Nanobody substitutions against a Bursaphelenchus Roadblock/LAMTOR2 domain

A single arginine stands among the leucines of the mostly helical site considered here, on a Roadblock/LAMTOR2 domain-containing protein from Bursaphelenchus. The binder is a 120-residue nanobody (VHH). All structures and binding outcomes below are computed, and none comes from an experiment.

Target sequence: MRIVESLENVIKLIPEIQSILIVDRDGVPVAGAGEEGRNRPQLTAAYATALEQANRLNIGEQESWVFQYEASQLVVLHSSPFAIFIMATPNANTGLLRQLRERLQPLLKECQLTIAEAQGTA

Starting nanobody: QVQLQESGGGLVQAGGSLRLSCAASGSLSGFNPTGWYRQAPGKQRELLASIYDIGYKNYADSVKDRFTISRDNAKNTVYLQINSLKPEDTAVYYCNSRQLDPGFPLYEYWGQGTQVTVSS

Residues are numbered sequentially along each chain, without an antibody numbering scheme. Every substitution is in the nanobody, and each step is built on and compared with the best design so far.

1. G30S+K57T changes CDR1 and CDR2. The starting design has no reliable pose, so neither old residue has known contacts. As a result of the pair, predicted affinity increases, and both substitutions are carried forward. Ser30 grazes the target's Arg103, while Thr57 makes no lasting contact. Serine may steady CDR1 by replacing a flexible glycine, but these contacts do little to explain the gain.

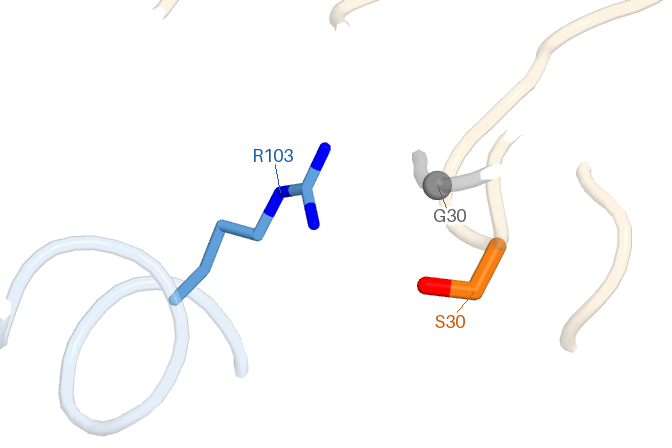
G30S beside the target's Arg103, with the old side chain in gray, the new one in orange and target residues in blue. Only one of the repeated predictions is pictured each time, with dashes for its possible hydrogen bonds; the description keeps to bonds found in a majority of the models.

2. I54V+F104L shrinks two hydrophobic residues. Ile54 in CDR2 rests on the target's Leu96. Phe104 in CDR3 lies against the target's Met1, Ser6, Leu104 and Leu107, and its backbone hydrogen-bonds to Asn9. For this variant, the predicted strength of binding shrinks sharply, and it is dropped. No reliable pose remains. Leucine may be too small for the patch the ring covers, though the valine could contribute.

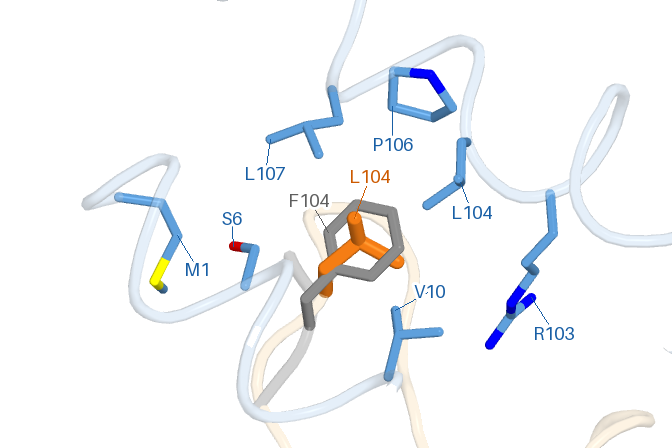
F104L with the target's Met1, Ser6, Val10, Leu104 and Leu107.

3. I54V+R98K pairs the same CDR2 change with one in CDR3. Ile54 touches the target's Leu96, and Arg98 hydrogen-bonds to the backbone of the target's Lys12. As far as predicted binding goes, the pair is detrimental and is set aside. Val54 meets the target's Gln99 instead, Lys98 only brushes Lys12 and Leu13, and the binder's Leu106 loses its hold on Leu13. Looser hydrophobic packing may be the cost, but the substitutions cannot be judged separately.

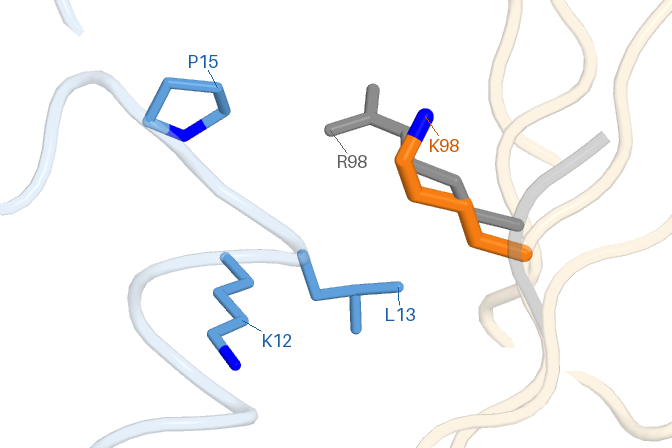
R98K with the target's Lys12, Leu13 and Pro15.

4. Y52F+G103W removes a hydroxyl in CDR2 and adds bulk in CDR3. Tyr52 hydrogen-bonds to the backbone of the target's Leu13 and leans on Leu96, while Gly103 skims the target's Met1 and Ser6. With these applied, modelled binding is greatly reduced, and neither is kept. The variant has no dependable pose. Phenylalanine cannot make the hydroxyl's bond, and tryptophan may crowd the target's N-terminus.

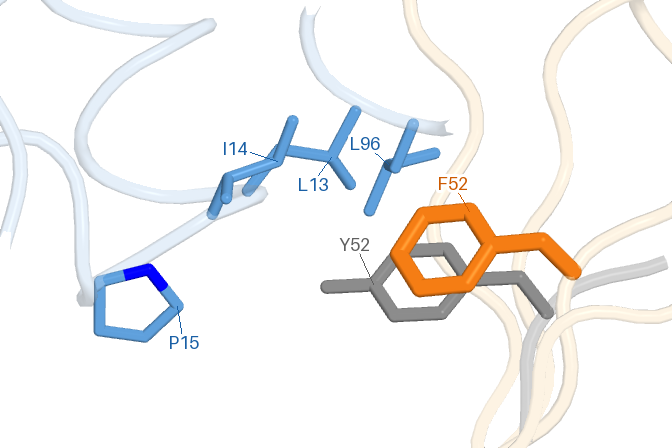
Y52F with the target's Leu13, Ile14, Pro15 and Leu96.

5. Y56H+L106Q makes two contact residues more polar. Tyr56 in CDR2 covers the target's Asn93, Gly95 and Leu96, and Leu106 in CDR3 sits against the target's Asn9, Lys12 and Leu13. As a result of the pair, predicted affinity decreases steeply, and the variant is discarded. Its placement is uncertain. Histidine offers a smaller ring to lay over the glycine, and glutamine probably suits the leucine and the lysine's hydrocarbon stem poorly.

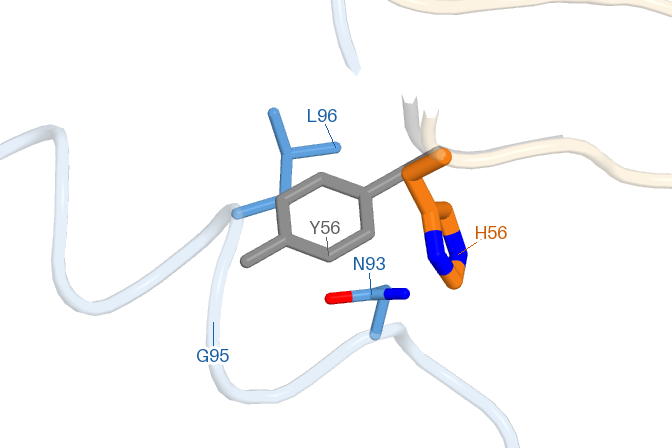
Y56H, laid onto the earlier design's pose, with the target's Asn93, Gly95 and Leu96.

6. Y52V+L100R alters CDR2 and CDR3. Tyr52 bonds to the target's Leu13 backbone and touches Leu96, while the binder's Leu100 nestles against the target's Asn9, Val10 and Leu13. For this variant, the computed strength of binding falls a long way, and it is not retained. No clear pose emerges. Arginine would bring a charge into a largely nonpolar spot near the target's own Arg103, and valine gives up the tyrosine's hydrogen bond.

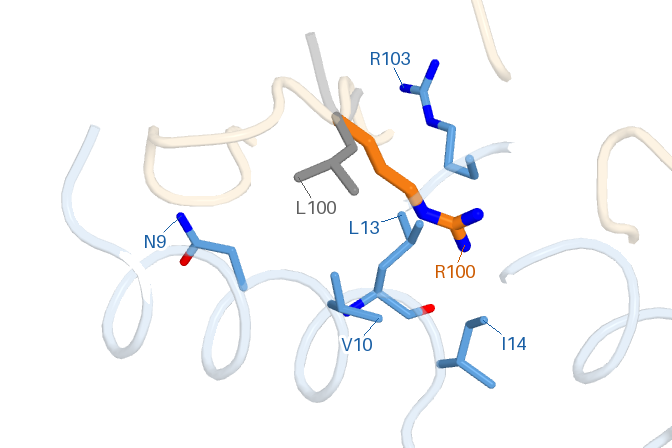
L100R, laid onto the earlier design's pose, with the target's Asn9, Val10, Leu13 and Arg103.

7. N58R+L106K adds two positive charges. Asn58 in CDR2 lightly touches the target's Glu16, and Leu106 lies on the target's Asn9, Lys12 and Leu13. As far as modelled binding goes, the pair is highly detrimental and is dropped. The pose is again unresolved. Lys106 would face the target's Lys12, so repulsion and lost hydrophobic contact plausibly outweigh any attraction between Arg58 and Glu16.

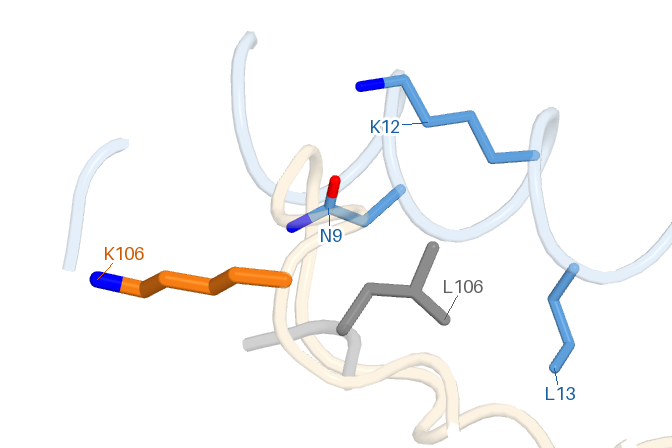
L106K, laid onto the earlier design's pose, with the target's Asn9, Lys12 and Leu13.

8. Y52W+Y56K replaces both CDR2 tyrosines. Tyr52 bonds to the target's Leu13 backbone, Tyr56 covers the target's Asn93 and Gly95, and they share Leu96. With these applied, binding is expected to be much reduced, and the tyrosines stay. The variant cannot be placed reliably. Tryptophan probably cannot reproduce the hydroxyl's geometry, and lysine has no flat face to offer the glycine.

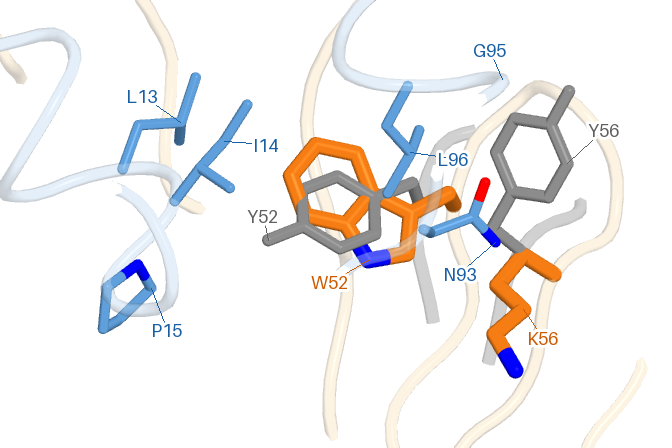
Y52W+Y56K with the target's Leu13, Ile14, Asn93, Gly95 and Leu96.

9. P105G+L106F changes neighbors in CDR3. Pro105 grazes the target's Asn9, and Leu106 contacts the target's Asn9, Lys12 and Leu13. As a result of the pair, predicted affinity increases, and this becomes the best design so far. Gly105 still grazes Asn9, while Phe106 rests on Asn9 and Lys12 and no longer on Leu13. A ring may suit the lysine's stem and charge, and glycine may let the loop settle, though neither is tested alone.

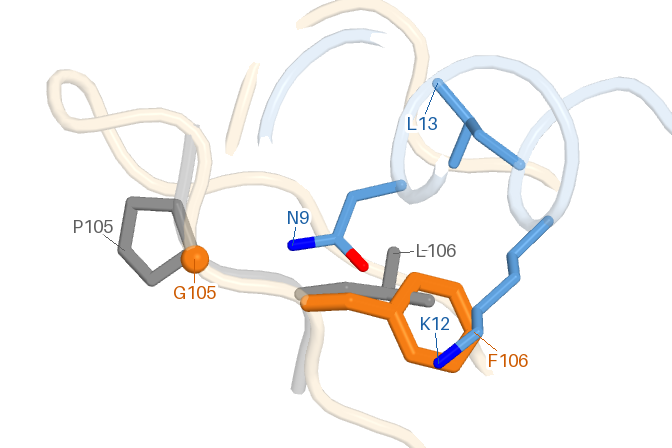
P105G+L106F with the target's Asn9, Lys12 and Leu13.

10. Y52V+P102E revisits CDR2 and adds an acid to CDR3. Tyr52 bonds to the target's Leu13 backbone and now touches Ile14 as well as Leu96, while Pro102 has no lasting contact. For this variant, the predicted strength of binding shrinks, and it is set aside. Val52 keeps only Leu96, Glu102 finds no partner, and the binder's Phe104 gains contact with the target's Arg103. The lost bond and reach at position 52 are the likely cost. Because a pose survives here, arginine probably contributes to its loss in step 6.

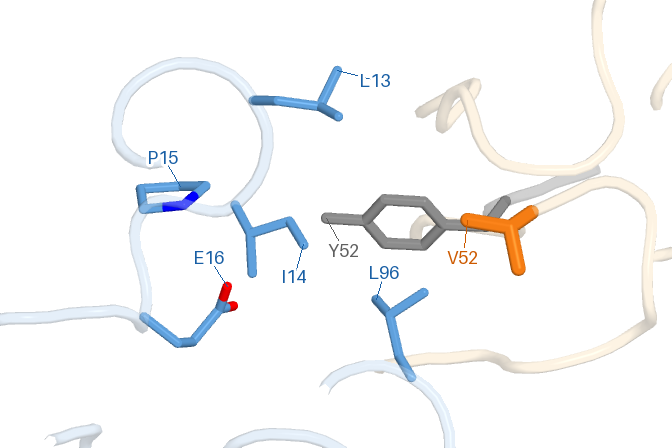
Y52V with the target's Leu13, Ile14 and Leu96.

11. R98M+F106Q changes two CDR3 residues. Arg98 hydrogen-bonds to the backbone of the target's Lys12 and Leu13 and lies against Leu13, while Phe106 rests on the target's Asn9 and Lys12. As far as computed binding goes, the pair is severely detrimental and is discarded. There is no trustworthy pose. Methionine lacks both charge and hydrogen-bond donors, and glutamine at 106 again removes a hydrophobic contact, so either could be responsible.

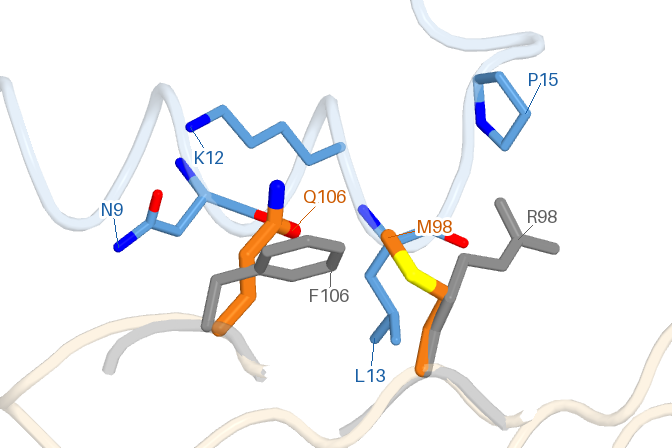
R98M+F106Q, laid onto the earlier design's pose, with the target's Asn9, Lys12 and Leu13.

12. Y56P+L100I alters CDR2 and CDR3. Tyr56 covers the target's Asn93, Gly95 and Leu96. The binder's Leu100 contacts the target's Asn9, Val10 and Leu13, and its backbone now bonds to Arg103. With these applied, predicted binding is sharply reduced, and neither is kept. Pro56 reaches only Asn93. Ile100 keeps the side-chain contacts but not the bond, and Arg98 loses its bond to the target's Leu13. Uncovering Gly95 and Leu96 probably hurts, and isoleucine's branching near the backbone may distort CDR3.

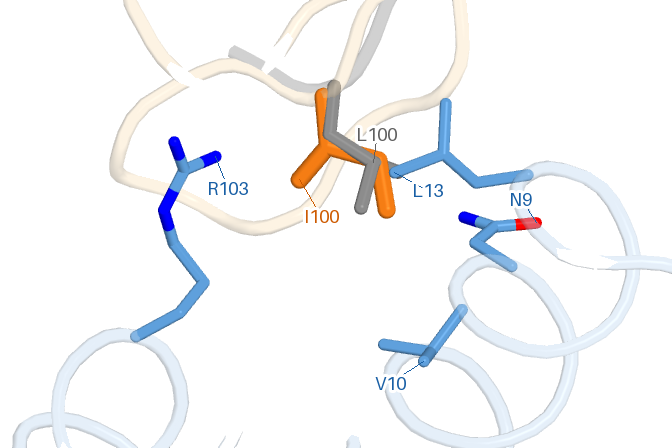
L100I with the target's Asn9, Val10, Leu13 and Arg103.

13. L100I+F104M combines that isoleucine with another CDR3 change. The binder's Leu100 has the contacts just described, and Phe104 spans the target's Ser6, Val10, Leu104, Pro106 and Leu107, with a backbone bond to Asn9. As a result of the pair, modelled affinity decreases greatly, and the variant is dropped. Met104 keeps that bond but reaches only Met1 and Ser6. Ile100 again lacks the bond to the target's Arg103, and Tyr52 leaves the target's Ile14. The vacated hydrophobic patch is a likely cause, although isoleucine may share the blame.

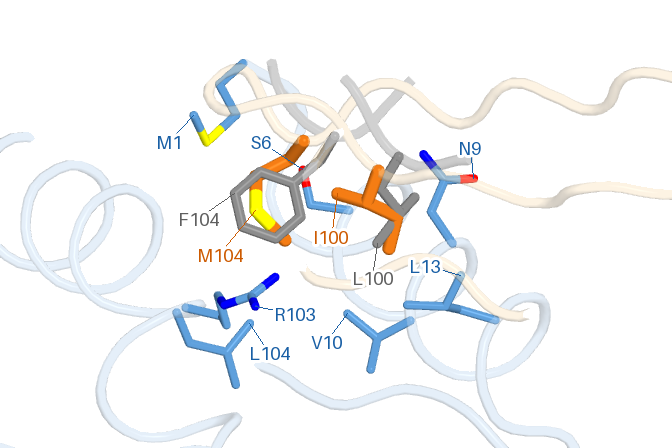
L100I+F104M with the target's Met1, Ser6, Asn9, Val10, Leu13 and Leu104.

14. Y52Q+Y56R puts flexible polar side chains in CDR2. Tyr52 engages the target's Leu13 backbone, Ile14 and Leu96, and Tyr56 covers the target's Asn93, Gly95 and Leu96. For this variant, the expected strength of binding shrinks drastically, and it is not retained. No firm pose is found. Both newcomers can hydrogen-bond, which suggests that this alone cannot replace rings around Leu96.

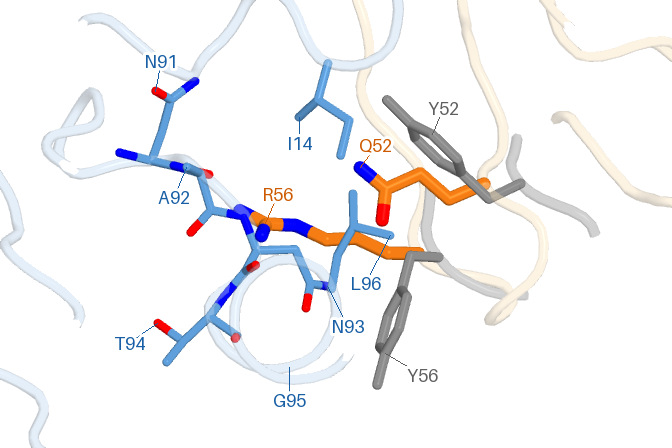
Y52Q+Y56R, laid onto the earlier design's pose, with the target's Ile14, Asn93, Gly95 and Leu96.

15. G103D+G105N gives side chains to the glycines flanking the binder's Phe104. Gly103 skims the target's Ser6, and Gly105 skims the target's Asn9. As far as predicted binding goes, the pair is about neutral, and the glycines stay. Asp103 brushes the target's Met1 and Ser6, and Asn105 brushes Asn9, so both positions seem peripheral. Arg98 loses its bond to the target's Leu13 backbone, apparently at little cost.

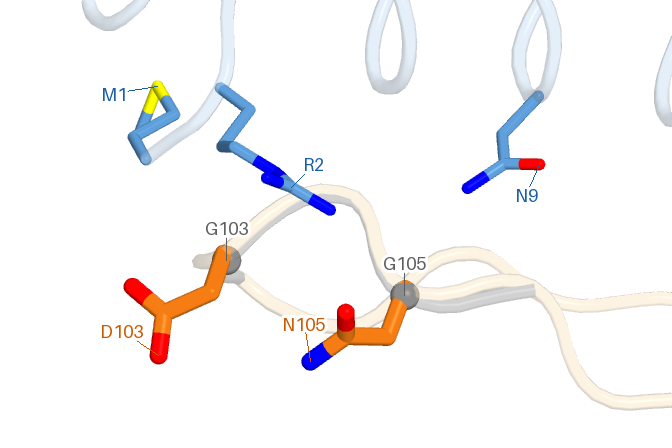
G103D+G105N with the target's Met1, Arg2 and Asn9.

16. P33V+R98K changes CDR1 and CDR3. Pro33 sits against the target's Leu13, as does Arg98, which also bonds to the backbone of Lys12 and Leu13. With these applied, modelled binding is greatly enhanced, and both are kept. Val33 stays on Leu13, while Lys98 only brushes Lys12 and Leu13. The binder's Asp53 gains a salt bridge to the target's Arg103, and Phe31 leaves the target's Leu96. Replacing proline may let the loops shift to form that bridge. R98K also appears in step 3, so its effect may depend on its partner, and neither substitution can take sole credit.

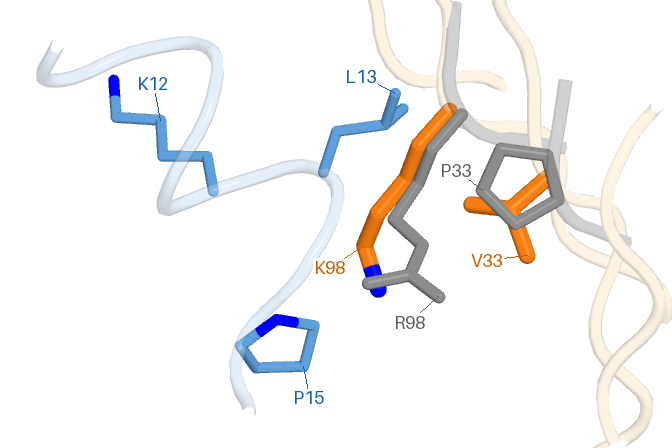
P33V+R98K with the target's Lys12, Leu13 and Pro15.

The best design overall is that of step 16, carrying G30S+P33V+K57T+R98K+P105G+L106F. It is predicted to bind far better than the start, and its interface is modelled with confidence.

Final nanobody: QVQLQESGGGLVQAGGSLRLSCAASGSLSSFNVTGWYRQAPGKQRELLASIYDIGYTNYADSVKDRFTISRDNAKNTVYLQINSLKPEDTAVYYCNSKQLDPGFGFYEYWGQGTQVTVSS

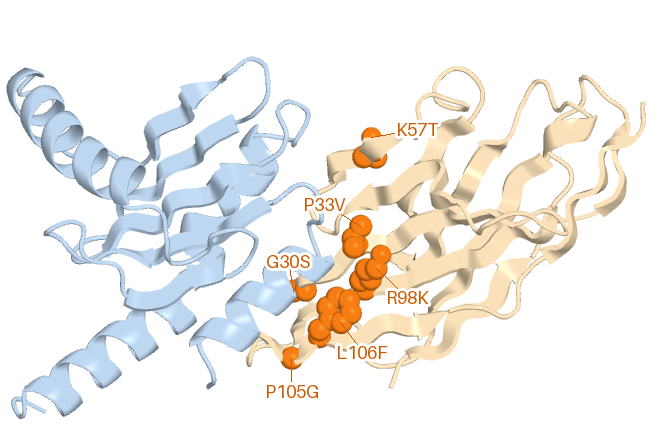
The final complex, with the target in pale blue, the binder in pale orange and side chains that differ from the start as orange spheres.

The predictions favor a hydrophobic grip on the target's Leu13, supplied by the binder's Phe31, Val33 and Leu100, with leucine apparently preferable to isoleucine or arginine at 100. In CDR3 they favor phenylalanine at 104, spanning the target's Val10, Leu104, Pro106 and Leu107, and a hydrophobic residue such as phenylalanine at 106, against Asn9 and Lys12. In CDR2 they favor Tyr52, Ile54 and Tyr56 around the target's Leu96, with Tyr52 also bonding to the Leu13 backbone. The target's Arg103 takes polar partners, namely the binder's Asp53 and the backbone of Ser30.

Binder positions 103 and 105 appear to tolerate small polar residues, and position 98 can do without arginine's hydrogen bonds when lysine accompanies Val33. The predictions argue against replacing either CDR2 tyrosine, giving up the ring at 104, or putting charged or polar side chains at 100 and 106. Since every step changes two residues, these preferences for single positions remain inferences.